Interviewer: The target is a PCC domain-containing protein from Glycomycetaceae, possibly just one domain of it, and the binder is a nanobody.

Target sequence: MSLDRHRRNDMLALEIRDAELLTELAEQLKEKGIDRAALSVIGGVDSFTIITMSALSAEDRNEYAYDQPAELTGTGELVDGELHVHVSCGLEGGKARVGHLKEAHVRTWFAKVHVTPL

Starting nanobody: QVQLVESGGGLVQAGGSLRLSCAASGRTDSVNAVGWFRQAPGKEREIVGAILFEERVTYYADSVRGRVTISRDYAQNTVYLQMNSLKPEDTAVYYCAANLSPEVPTMIKQGEYDYWGQGTQVTVSS

Where do they meet?

Designer: Mainly along target residues Asp60 to Gln68, mostly strand, which the binder's CDR2 and adjoining framework pair with through backbone hydrogen bonds. Numbering is sequential along each chain, not an antibody scheme. All structures and binding changes here are computed, not observed.

Interviewer: Does mutating the binder with Glu55Tyr + Val57Trp favour binding?

Designer: It is predicted to disfavour it strongly. Originally, Glu55 makes a backbone hydrogen bond to target Gln68, and Val57 rests against target Tyr64 and Tyr66. The variant has no reliable pose. Two large rings may crowd the site.

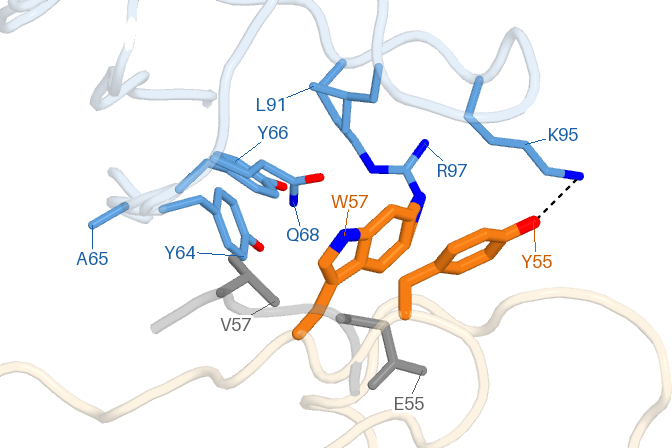
Glu55Tyr + Val57Trp near target Tyr64, Tyr66 and Gln68, with old side chains gray, new ones orange and target residues blue. In every panel, a dashed line is a polar contact in that particular model; a bond that most other predictions lack is treated as absent in the text.

Interviewer: After Thr58Phe + Tyr59Val, how well does it bind?

Designer: Probably far less well. Thr58 pairs backbones with target Ala65, while Tyr59 hydrogen-bonds to target Asn62 and lies against it and Tyr64. No convincing complex emerges, and either mutation could be responsible.

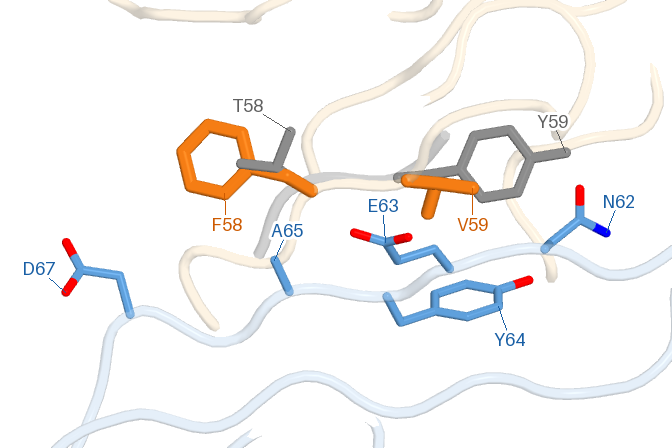
Thr58Phe + Tyr59Val beside target Asn62, Tyr64 and Ala65.

Interviewer: Is Thr58Tyr + Asn99Leu stronger or weaker?

Designer: Much weaker in prediction, with no dependable pose. A ring at 58 may disturb the pairing with target Ala65, although Asn99, in CDR3 and without steady target contact, changes too.

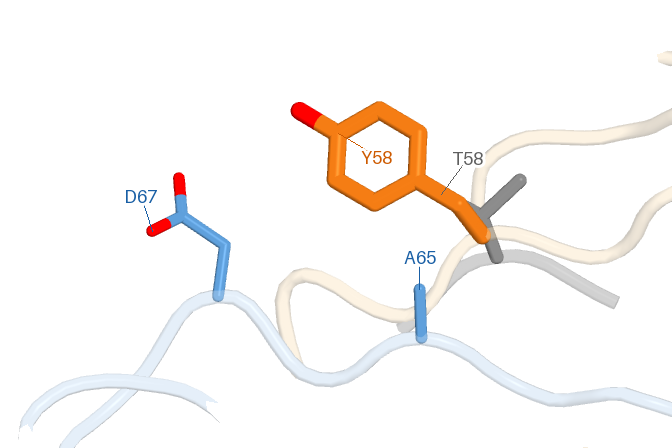
Thr58Tyr beside target Ala65 and Asp67.

Interviewer: How does Val57Ala + Tyr59Leu rank against the running best?

Designer: Above it in predicted binding, so both are kept. Ala57 retains target Tyr66 but leaves Tyr64. Leu59 still covers target Asn62 and Tyr64, without the hydrogen bond. Salt bridges appear from binder Glu55 to target Arg97 and binder Arg65 to target Glu63, while Arg65 stops packing against target Arg61, and binder Met107 against Tyr64. Smaller side chains may let the strands settle better, though neither mutation is isolated.

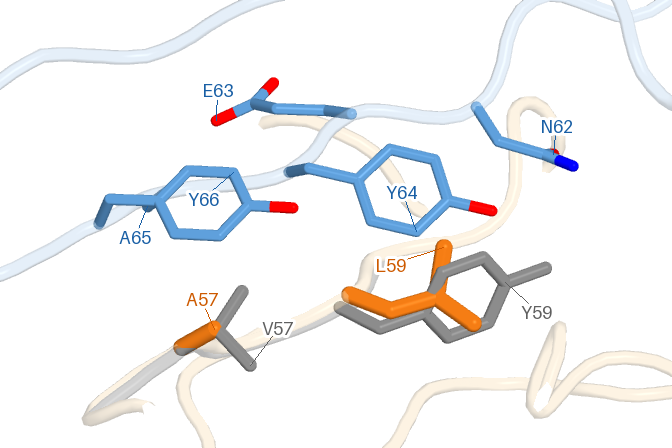
Val57Ala + Tyr59Leu against target Asn62, Tyr64 and Tyr66.

Interviewer: How does Thr58Met compare in affinity?

Designer: It closely matches the running best in prediction and is not adopted. The bond to target Ala65 persists, as methionine offers the same backbone.

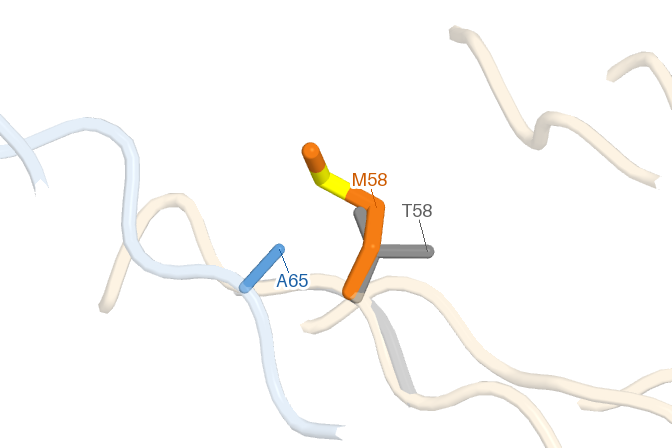
Thr58Met beside target Ala65.

Interviewer: Does Arg56Pro + Ala57Glu help or hinder binding?

Designer: It hinders predicted binding severely, leaving no credible pose. Arg56 pairs backbones with target Asp67, and proline lacks the amide hydrogen used in strand pairing. Glutamate also puts charge where Ala57 meets target Tyr66. Either could hurt.

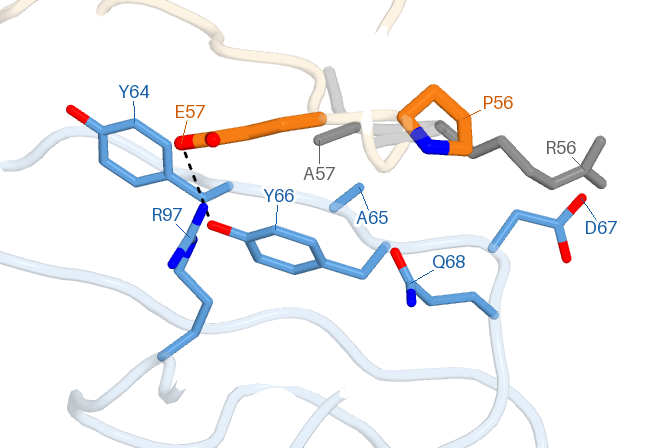
Arg56Pro + Ala57Glu near target Tyr66 and Asp67.

Interviewer: How well does it bind after Thr58Gly?

Designer: Probably less well. The backbone bond to target Ala65 survives, so contacts don't explain it. Glycine's flexibility may destabilise the strand.

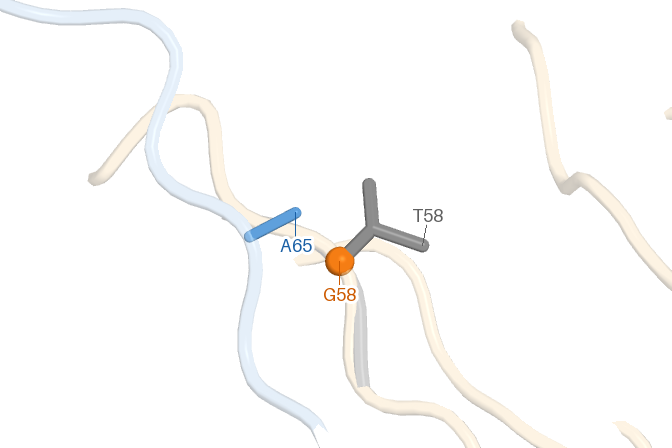
Thr58Gly beside target Ala65.

Interviewer: Is Arg56Glu + Leu59Tyr a stronger or weaker binder?

Designer: A far weaker one, computationally, with no trustworthy pose. Arg56 forms a salt bridge with target Asp67, which glutamate would plausibly repel. Tyr59 merely restores the starting residue against target Asn62 and Tyr64, so the charge reversal is the likelier cause.

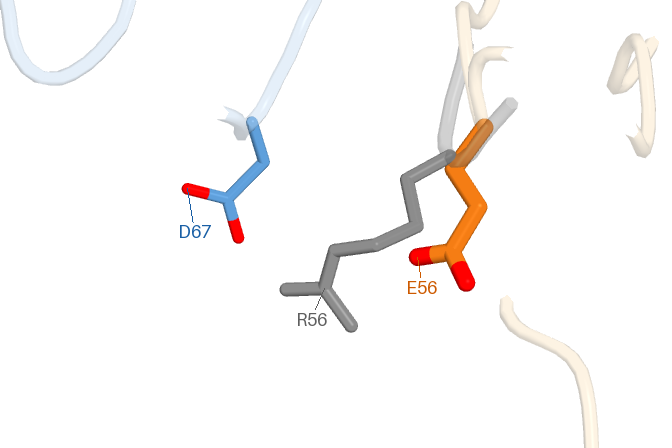
Arg56Glu beside target Asp67.

Interviewer: Where does Gly111Ser rank?

Designer: Higher in predicted binding, and it joins the running best. Neither residue touches the target steadily, so contacts offer no explanation. Serine might stiffen CDR3.

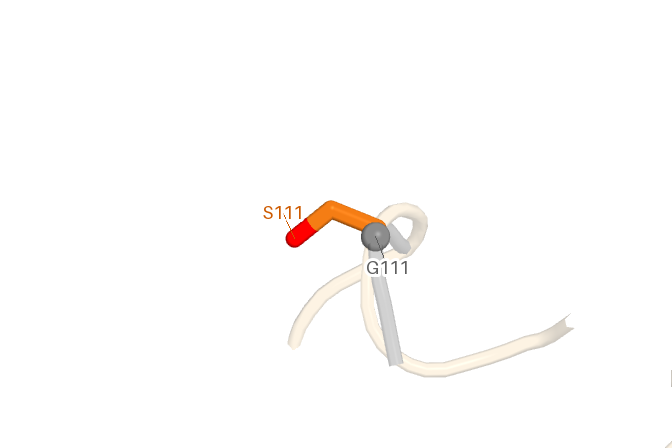
Gly111Ser, with no target residue close enough to show.

Interviewer: How does the affinity of Glu55Asp compare?

Designer: It is predicted to fall far short, with no reliable pose. Glu55 bonds to target Gln68 through backbone and forms a salt bridge with target Arg97. Aspartate keeps the charge but is one carbon shorter, suggesting that reach matters.

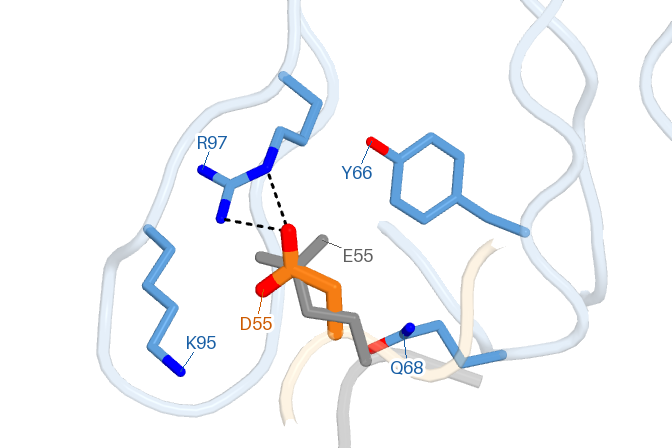
Glu55Asp near target Tyr66, Gln68 and Arg97.

Interviewer: Does Ala57Asp favour binding?

Designer: It strongly disfavours modelled binding, and no convincing complex forms. Alanine's methyl group sits against target Tyr66. A carboxylate there would probably lose water without gaining a compensating partner.

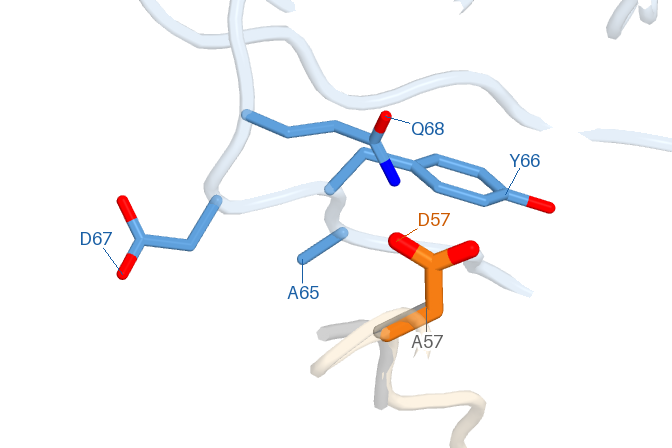
Ala57Asp laid onto the earlier design's pose, near target Tyr66 and Asp67.

Interviewer: And binding after Thr58Met + Asn99Ser?

Designer: Probably better than before, and both carry forward. Met58 keeps the backbone bond to target Ala65, Ser99 has no steady target contact, and binder Ile108 stops packing against target Leu56. None of that explains the gain. Thr58Met alone was neutral in an earlier round, which hints at Ser99 or the combination.

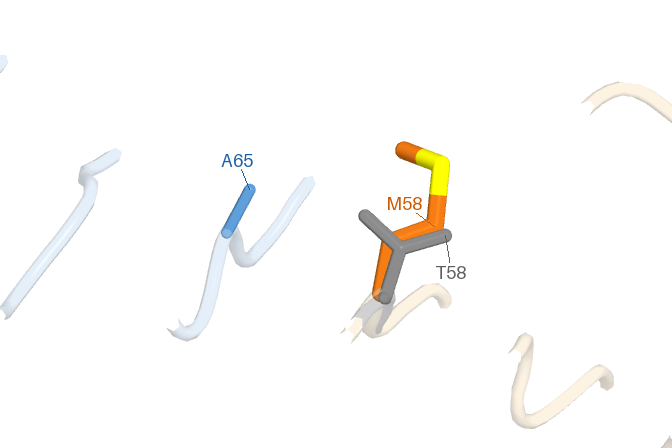
Thr58Met next to target Ala65.

Interviewer: Is Thr106Ser + Ile108Val stronger or weaker than the running best?

Designer: Weaker, by prediction. Position 106 keeps its backbone hydrogen bond to target Tyr64, and 108 still only grazes target Asn62 and Tyr64. The contacts give no reason, though each mutation removes a methyl group that might support CDR3.

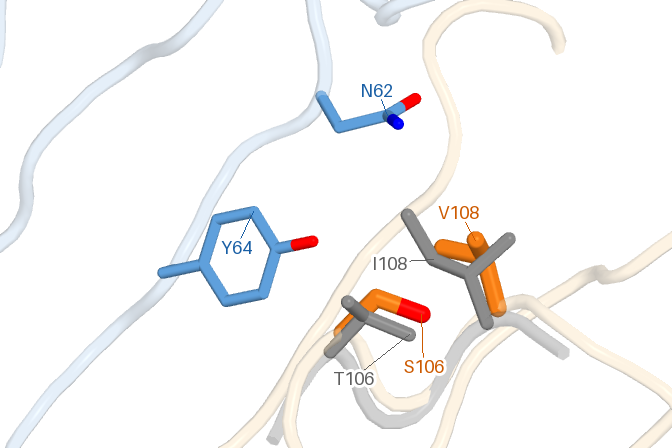
Thr106Ser + Ile108Val near target Asn62 and Tyr64.

Interviewer: How should Glu112Ala + Asp114Val be ranked?

Designer: Far below the running best in predicted binding. Neither position contacts the target steadily, before or after. Yet binder Thr106 and Met107, which engage target Tyr64 in the running best, both let go, and binder Val104 moves against it. Removing the two acids may reshape CDR3.

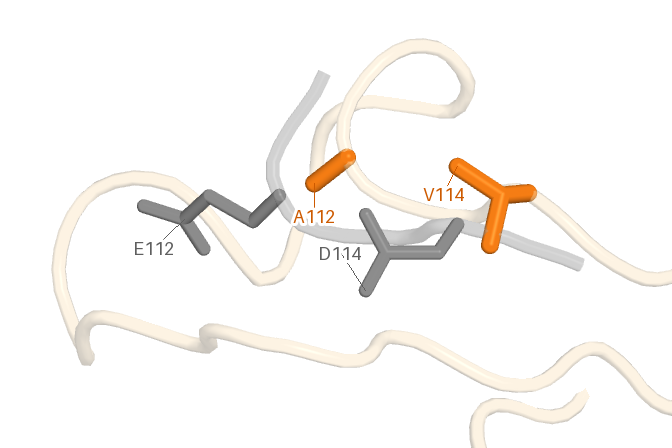
Glu112Ala + Asp114Val, with no target residue near enough to draw.

Interviewer: How does Arg56Pro + Ile108Thr compare in affinity?

Designer: It is expected to fall far short. Arg56's backbone bond and packing with target Asp67 vanish, and proline only brushes target Ala65 to Gln68. Thr108 grazes target Asn62 and Tyr64 as isoleucine did. Broken strand pairing is the likelier cause, though it isn't isolated.

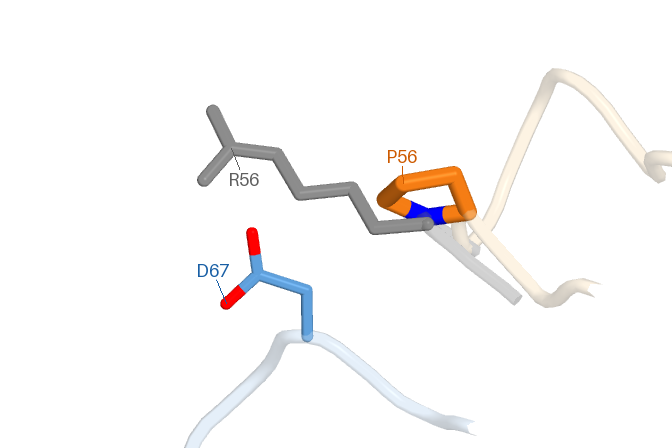
Arg56Pro beside target Asp67.

Interviewer: Which design is best overall?

Designer: The one carrying Val57Ala + Thr58Met + Tyr59Leu + Asn99Ser + Gly111Ser. It is predicted to bind far better than the start, with a confidently modelled interface.

Final sequence: QVQLVESGGGLVQAGGSLRLSCAASGRTDSVNAVGWFRQAPGKEREIVGAILFEERAMLYADSVRGRVTISRDYAQNTVYLQMNSLKPEDTAVYYCAASLSPEVPTMIKQSEYDYWGQGTQVTVSS

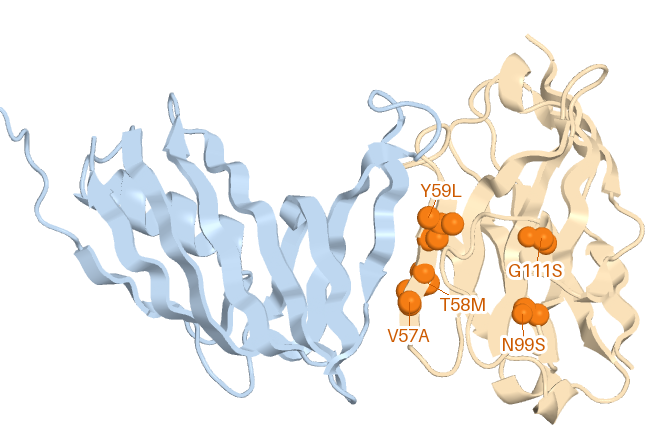
The whole final complex, target pale blue and binder pale orange, with side chains that differ from the start as orange spheres.

Interviewer: What does this target want from a binder?

Designer: The predictions favour intact backbone pairing from binder Arg56, Met58 and Tyr60 to target Asp67, Ala65 and Glu63. Position 58 accepts threonine or methionine. They favour glutamate at 55, long enough to reach target Arg97, a small nonpolar residue at 57 against target Tyr66, and, alongside it, leucine at 59 over target Asn62 and Tyr64.

Binder Asp62 and Arg65, never varied, engage target Arg61 and Glu63. In CDR3, Thr106 and Met107 hold target Tyr64, and the favoured loop has serines at 99 and 111 and keeps Ile108 and the acids at 112 and 114.

They argue against aspartate at 55 or 57 and glycine at 58. On evidence from paired mutations only, also avoid proline or glutamate at 56 and aromatic rings at 55, 57 or 58.